The starting design is a 92-residue helical minibinder against cytochrome c6 from Leptolyngbya boryana. Its third helix supplies much of the interface, with help from the other three. All structures and binding effects here are inferred by computation, not observed in experiments.

Target sequence: ADAAAGGKVFNANCAACHASGGGQINGAKTLKKNALTANGKDTVEAIVAQVTNGKGAMPAFKGRLSDDQIQSVALYVLDKAEKGW

Starting binder: SLSEKDLKEFLKMADNFEKNFKKKYPEIFNEVKSDKKDYINWLMNMYHALFYDFVKEKGLKKSLFRRFRRKMDKSHKKFYSREDIVNALKQV

The predicted pose of the binder on its target:
Amino acid sequence: ADAAAGGKVFNANCAACHASGGGQINGAKTLKKNALTANGKDTVEAIVAQVTNGKGAMPAFKGRLSDDQIQSVALYVLDKAEKGW
Amino acid sequence: SLSEKDLKEFLKMADNFEKNFKKKYPEIFNEVKSDKKDYINWLMNMYHALFYDFVKEKGLKKSLFRRFRRKMDKSHKKFYSREDIVNALKQV
């Protein structure tokens, strides 16, 4: 898994709602660093869990993405959040 | 079940979302649109999230979203076009 491979996964699977680290749909949380920290999603493990299981408006990606793809997109999100999208 | 009026309203909202996304993020949209599987995934994720919010904001029965989510979970590998997703919405 690596963050660079995560970018393509992100664009196809996450960007409808989270392009540029945002929350594009009503009530969607952003992926900015301070929002990740405030929501307890500032670790690879926490992001992997949320992507795997989904929550509310966010679909579950278990069975749709491989474990490597989920790990890669989690690394991508953290890298982009650290850099400010 | 989902009324025809609510379905039409939802589909118009979803079409507007896609048009605004294309305008705001053209490079991302063009990349996704160039790969048929990526575009179907993008659509499924958009419809899932928008329908969740639509059901909630309109005060519709939560079972409508639960049935749609179940269809998406069971059938996602069988969706090849926007029409497949729209047909799933018609069946909730």

Along binder helix 3, D38 pairs with target K8, W42 rests on target A16, and N45 hydrogen bonds to target N13 and R64. Further along, H48, A49 and Y52 meet the target's G56–P59 loop. The binder's F17, F21 and Y25 cover a patch running from target A15 to I25, and H76 leans on target R64. Each trial modifies the template, meaning the best design so far.

## Trial 1: N41M, W42M, H48Y

All three changes are in helix 3. N41 grazes target A12, N13 and R64, W42 has a backbone hydrogen bond with target A12 and covers A16, and H48 bonds to the target's A57 backbone and touches P59. Neither variant nor template is predicted to bind better, so the template stays.

Y48 spreads over target A57, M58 and P59, and M41 reaches target R64, but M42 hardly makes contact. Gains and losses may cancel.

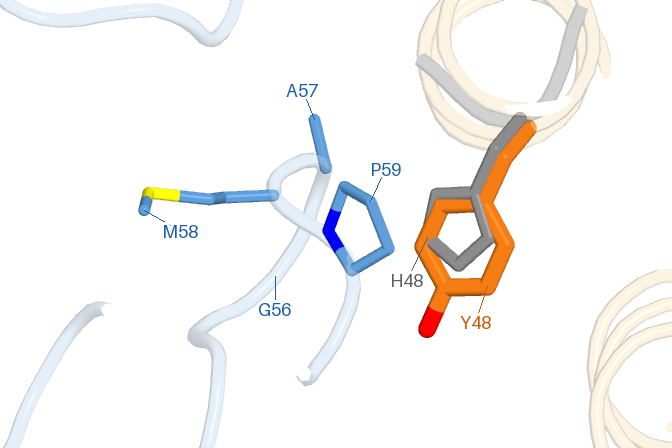
H48Y, with the old side chain in gray, the new one in orange and target G56–P59 in blue. The close-ups each come from a single predicted structure, whose polar contacts are dashed; the description keeps to bonds found in a majority of the models.

## Trial 2: Y25F, M44I, E57Q

Loop residue Y25 lies against target A19 and hydrogen bonds to target Q24. In helix 3, M44 and E57 only brush target R64 and N26, respectively. The variant ranks level with the template for predicted binding and is set aside.

F25 loses the hydrogen bond but covers target A19, S20 and Q24, suggesting that the hydroxyl is dispensable. I44 and Q57 offer little or no contact.

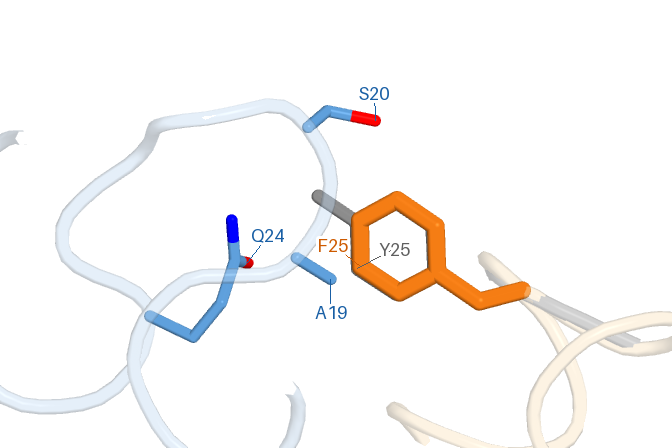
Y25F beside target A19, S20 and Q24.

## Trial 3: Y25F, H48Y

This pairs the change at Y25, by target A19 and Q24, with that at H48, by target A57 and P59. The modelled hold on the target is tighter, and the variant becomes the template.

F25 keeps both neighbours, Y48 trades its backbone bond for packing across target A57–P59, and binder K24 gains a hydrogen bond to target Q24. Broader packing may help, although the contacts don't settle why these changes gain here and not in the earlier combinations.

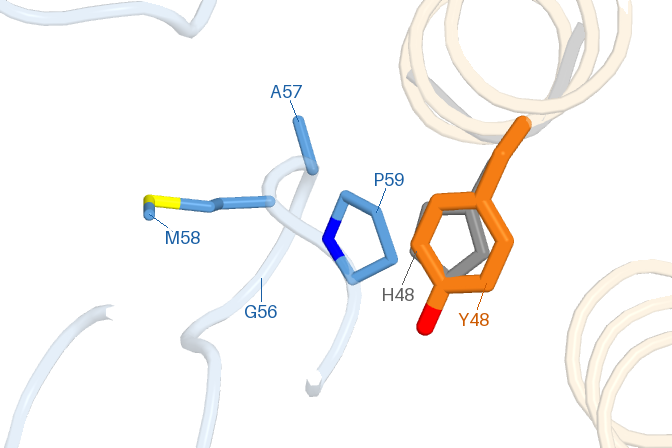
H48Y beside target G56, A57, M58 and P59.

## Trial 4: N41A, D53F, Y80K

In this template, D53 in helix 3 hydrogen bonds to the backbone of target N26 and G27. N41 makes only glancing contact, and loop residue Y80 has no lasting partner. The prediction is a gain of affinity, and all three changes carry forward.

F53 lies against target I25, N26 and A57, while A41 and K80 add no contacts. A ring bridging two target loops is the likeliest explanation, though it isn't tested alone.

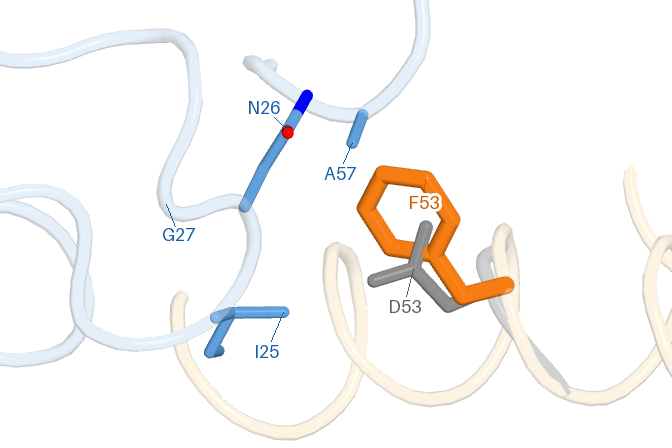
D53F among target I25, N26, G27 and A57.

## Trial 5: D38M, A49S, H76E

D38 forms a salt bridge with target K8, A49 skims target C17, I25 and A57, and H76 in helix 4 rests on target R64. Predicted recognition of the target is poorer, so the template stands.

S49 and E76 gain hydrogen bonds to the target backbone at A57 and R64. M38 still touches target K8, but that lysine loses its salt bridges to both binder D38 and D35. The lost charge pairing may contribute, as may the cost of stripping water from the new polar groups.

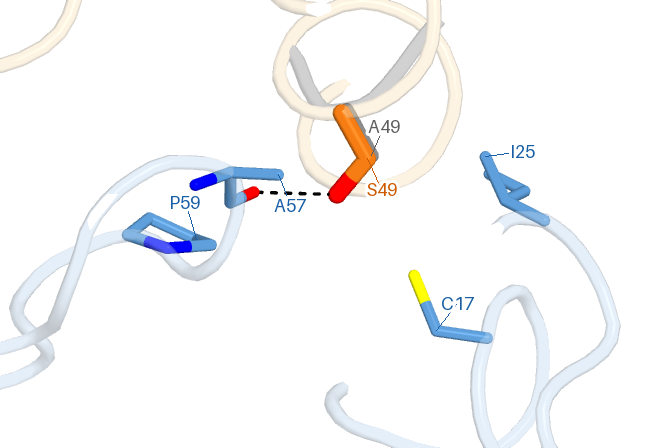
A49S near target C17, I25, A57 and P59.

## Trial 6: M13L, Y48H

M13 in helix 1 has no stable contact with the target, while Y48 covers target A57–P59. Predicted affinity holds steady, and the template is kept.

L13 stays out of the interface. H48 gives up target M58 but recovers the bond to the A57 backbone, apparently an even trade.

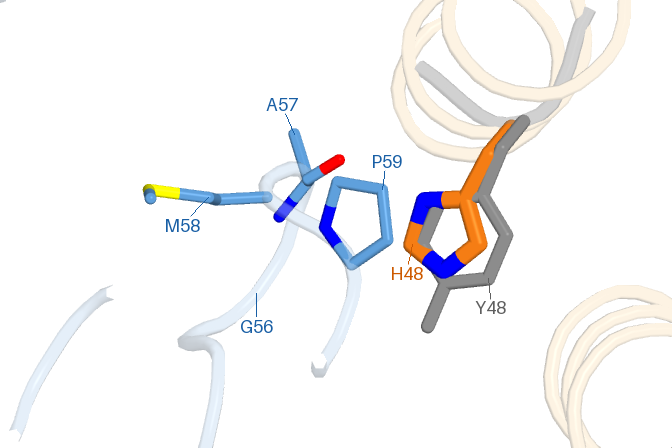
Y48H against the target's G56–P59 loop.

## Trial 7: A41I, Y52D, H76N

A41 lightly touches target A12 and N13, Y52 in helix 3 covers target G56 and A57, and H76 meets target R64. Of the two designs, the template is predicted to be the far better binder.

I41 packs more closely, but D52 loses target G56, N76 only grazes the target, and binder F53 leaves target N26 and A57. Replacing a broad ring with a short, charged side chain plausibly undermines this whole patch, though the other changes may share the blame.

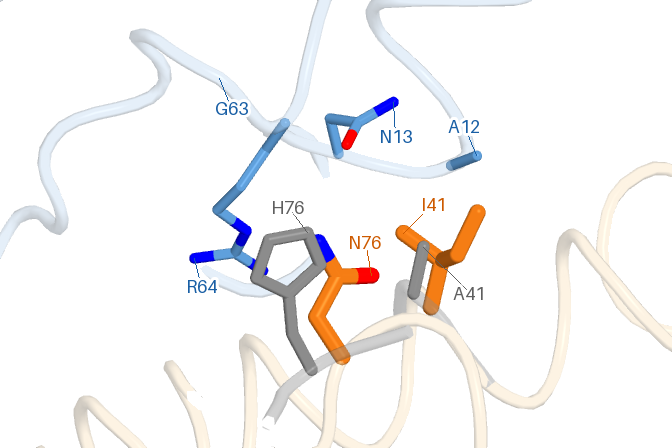
A41I and H76N with target A12, N13, G63 and R64.

## Trial 8: D38E, Y52D, H76N

The same changes at Y52 and H76 now come with a longer acid at D38, the partner of target K8. Against the template, the variant ranks far lower for computed binding.

Both salt bridges to target K8 disappear, so keeping the charge doesn't guarantee the pairing. N76 stays on target R64 this time, yet D52 and F53 lose the same contacts as before. That points toward Y52D without isolating it.

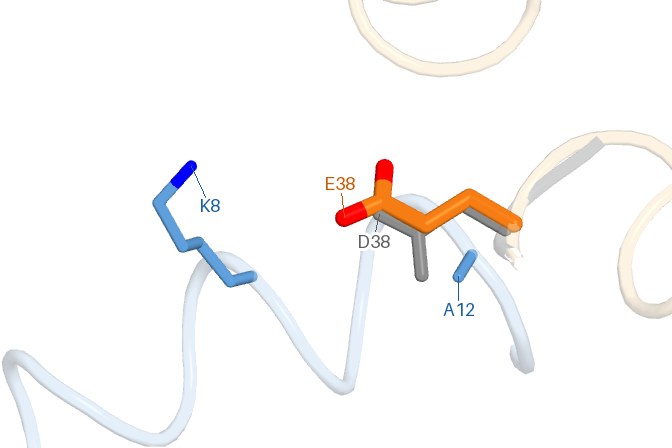
D38E beside target K8 and A12.

## Trial 9: F17Q, I28L, F53Y

F17 in helix 1 touches target Q24 and I25, I28 in helix 2 touches target N11, and F53 spans target I25, N26 and A57. The changes leave the predicted hold slightly tighter, making this the new template.

Q17 hydrogen bonds to the target's Q24 backbone, and Y53 keeps the ring's packing while bonding to target N26. L28 stays on target N11, though binder E31 loses its bond there. The small gain may come from adding polar contacts at little cost in packing.

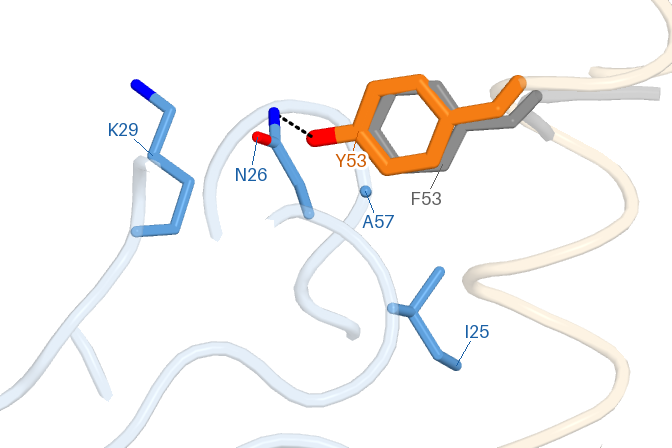
F53Y among target I25, N26, K29 and A57.

## Trial 10: L28I, Y48H, Y53F

Three positions revert to earlier residues: L28 on target N11, Y48 on target A57–P59, and Y53 on target I25, N26 and A57. The predicted outcome is a loss of affinity, so none is kept.

I28 packs as L28 does, and H48 again swaps target M58 for a backbone bond. F53 cannot hydrogen bond to target N26, a reasonable suspect given that Y48H is tolerated in trial 6.

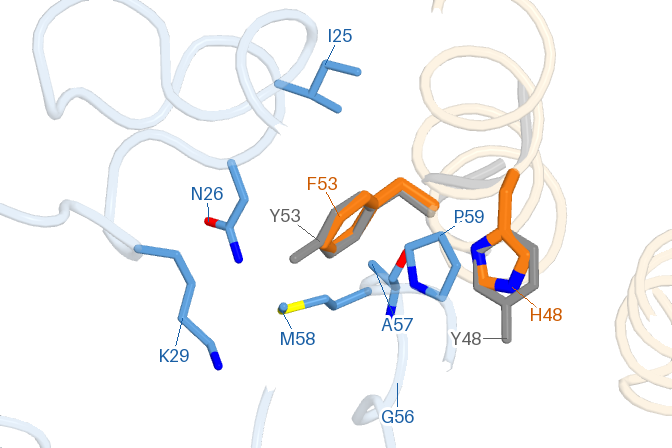
Y48H and Y53F with target I25, N26, K29 and G56–P59.

## Trial 11: F25Y, D38V, Y53H

F25 covers target A19, S20 and Q24, D38 pairs with target K8, and Y53 bridges the target's I25 and A57 loops. Modelled recognition is far poorer than the template's.

Y25 adds hydrogen bonds to target A19 and Q24, but V38 loses the salt bridge, and H53 loses target I25 and the bond to N26. Binder Q17, K24 and V32 also shed contacts. The damage is probably spread over several sites.

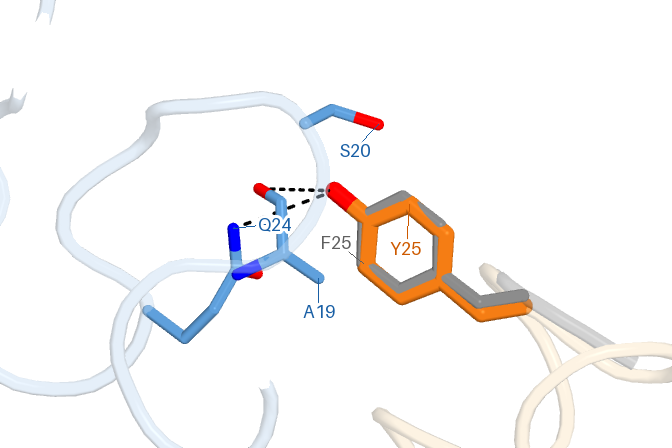
F25Y beside target A19, S20 and Q24.

## Trial 12: Y48H, Y53F, H76W

Y48 lies on target A57–P59, Y53 bonds to target N26, and H76 sits against target R64. Under these changes, predicted affinity goes down, and the template stays.

W76 extends onto target G63, H48 makes its usual trade, and F53 packs without the hydrogen bond. The overlap with trial 10 strengthens the case for the Y53 hydroxyl, although both trials also remove Y48.

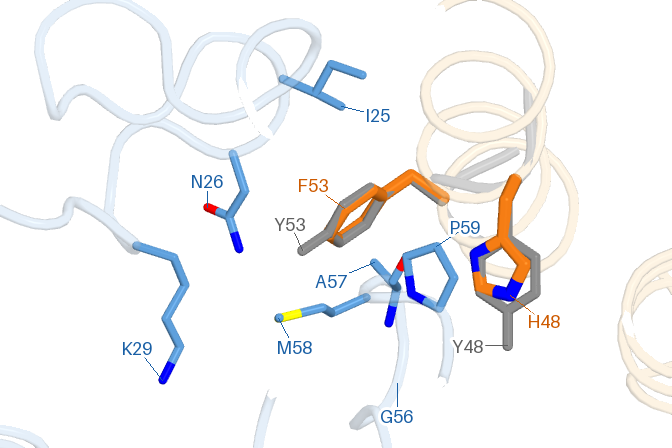
Y48H and Y53F facing target I25, N26, K29 and G56–P59.

## Trial 13: Y48H, R69E

Y48 covers target A57–P59, and R69 in helix 4 has no regular target partner. Neither design comes out as the better binder in the prediction, so the template is retained.

H48 bonds to the target's A57 backbone, and E69 stays unengaged. Target R64 loses its bond to binder N45 and pairs with binder D73 instead. With Y53 present, histidine seems adequate at 48.

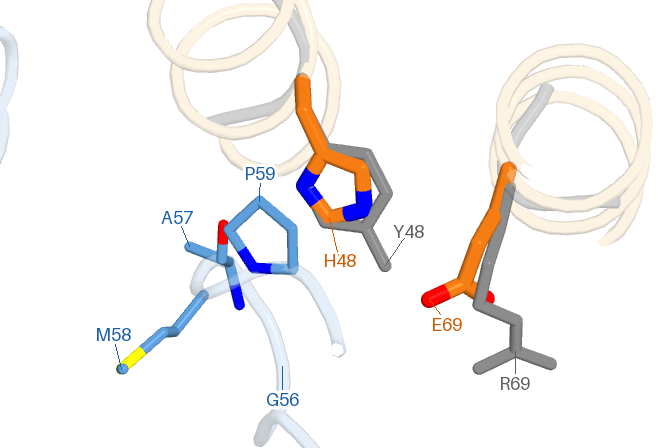
Y48H and R69E, with target G56–P59 drawn.

## Trial 14: N20K, Y48H

The same change at Y48, over target A57–P59, is joined by one at N20, a helix 1 residue outside the interface. The variant ranks equal to the template for predicted binding and isn't adopted.

H48 behaves as before, and K20 finds no partner. Binder D35 and D38 both lose their salt bridges to target K8 with no evident penalty, so those bridges alone probably don't explain the earlier losses.

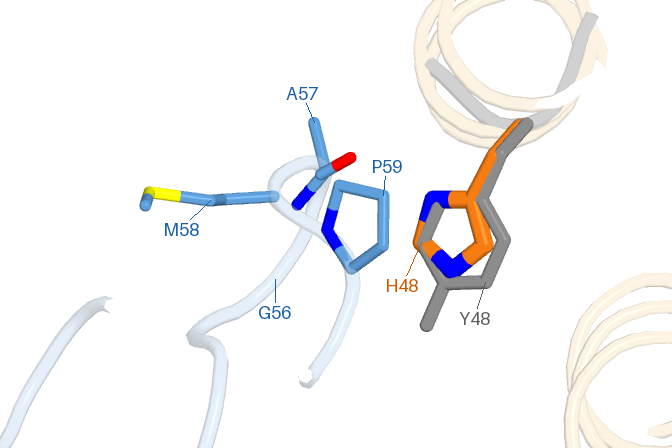
Y48H next to target G56, A57, M58 and P59.

## Trial 15: W42L, A49W, Y52V

Along helix 3, W42 meets target A12 and A16, A49 touches target A57, and Y52 covers target G56 and A57. The computed hold is much looser than the template's.

L42 keeps the old contacts, W49 lands on target I25, and V52 loses target G56. Binder Q17 comes off target Q24 and I25. The bulky tryptophan may crowd it out, compounding the loss of the ring at 52.

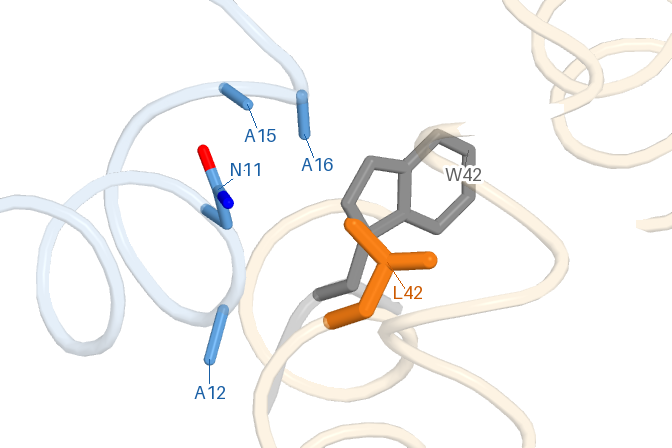
W42L beside target N11, A12, A15 and A16.

## Trial 16: F21V, F25M, W42M

F21 in helix 1 lies over target A15, A16 and A19, flanked by F25 on target A19, S20 and Q24 and by W42 on target A16. A loss of affinity is predicted, and the template stands.

V21 scarcely reaches target A16, M25 keeps only target A19, and M42 loses the backbone bond to target A12. Alanines project so little that the binder probably needs large side chains to cover them.

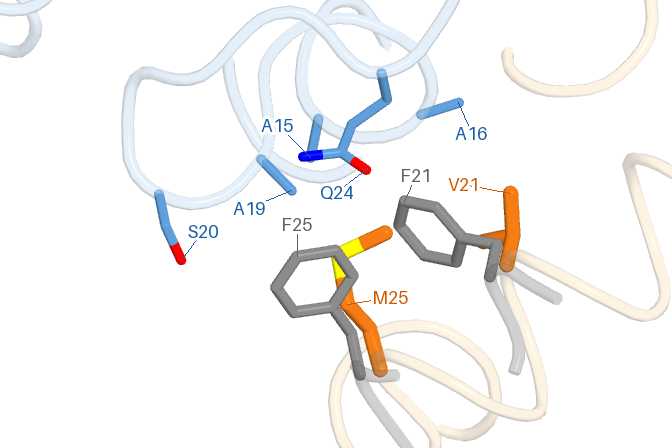
F25M and F21V with target A15, A16, A19, S20 and Q24.

## Trial 17: Y52S, Y53V

These adjacent tyrosines together cover target G56, A57, I25 and N26. Recognition is expected to be poorer than with the template.

S52 touches only target A57, and V53 only target N26, without a hydrogen bond. New bonds from binder N45 and E57 apparently cannot replace the surface that the rings bury.

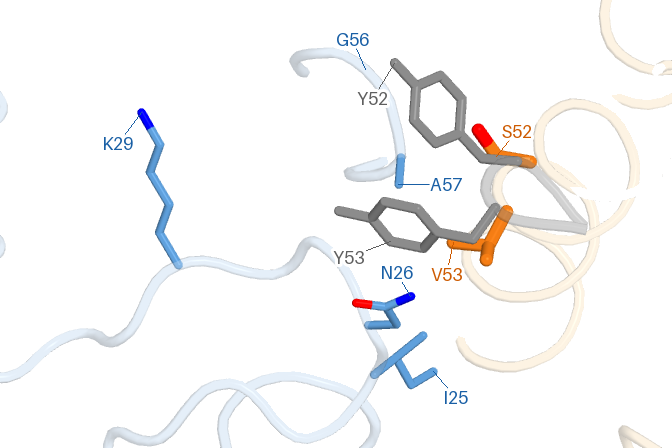
Y53V and Y52S with target I25, N26, K29, G56 and A57.

## Trial 18: W42M, Y52I, Y53T

The same tyrosines, spanning the target's I25 and A57 loops, change along with W42, which sits on target A16. Modelled affinity goes down, so the template is unchanged.

M42 keeps the backbone bond but leaves target A16, I52 misses target G56, and T53 just brushes target N26. Like the other replacements at 52, isoleucine fails to cover the glycine, suggesting that flat shape matters beyond hydrophobicity.

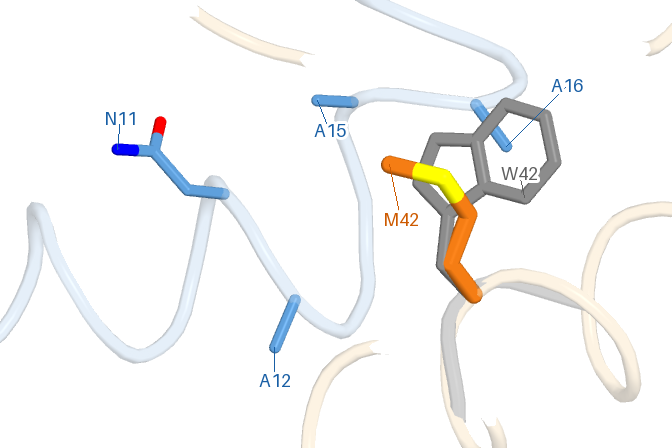
W42M beside target N11, A12, A15 and A16.

## Trial 19: F21A, F65Y

F21 covers target A15, A16 and A19, while F65 in helix 4 grazes target G56. Between variant and template, the better predicted binder is the template.

Y65 gains a hydrogen bond to the target's G56 backbone, but A21 makes no lasting contact. Uncovering the alanine patch is the likely cost, consistent with trial 16.

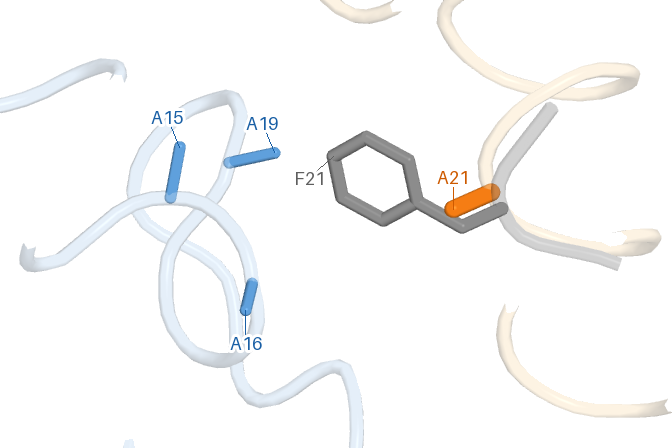
F21A opposite target A15, A16 and A19.

## The resulting design

The best design overall comes from trial 9 and carries F17Q, Y25F, I28L, N41A, H48Y, D53Y and Y80K. It is predicted to bind far better than the start, with moderate confidence in the modelled interface.

Final binder: SLSEKDLKEFLKMADNQEKNFKKKFPELFNEVKSDKKDYIAWLMNMYYALFYYFVKEKGLKKSLFRRFRRKMDKSHKKFKSREDIVNALKQV

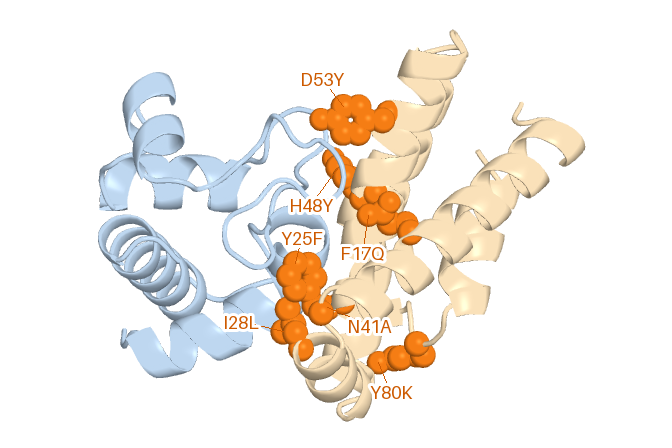
The final complex, with the target in pale blue, the binder in pale orange and side chains that differ from the start as orange spheres.

Because every trial combines changes, preferences at single positions remain inferences. The predictions favor aromatic coverage of two target patches. Binder F21, F25 and W42 cover the alanine-rich stretch around target A16 and A19. Y52 covers target G56 and A57, while Y53 bridges to target I25 and hydrogen bonds to N26.

Around that core, the favored design has a small residue at binder position 49, and either tyrosine or histidine serves at 48. Binder Q17, K24 and N45 supply hydrogen bonds. D38 and H76 are the safer choices at their positions, since every variant replacing them ranks lower, although the salt bridges to target K8 look dispensable.

The predictions disfavor smaller, nonaromatic side chains at binder positions 21, 52 and 53, an acid at 52, and bulk at 49. They tend to reward a hydrogen bond added to a well-packed ring, but not one gained while the aromatic core is stripped away.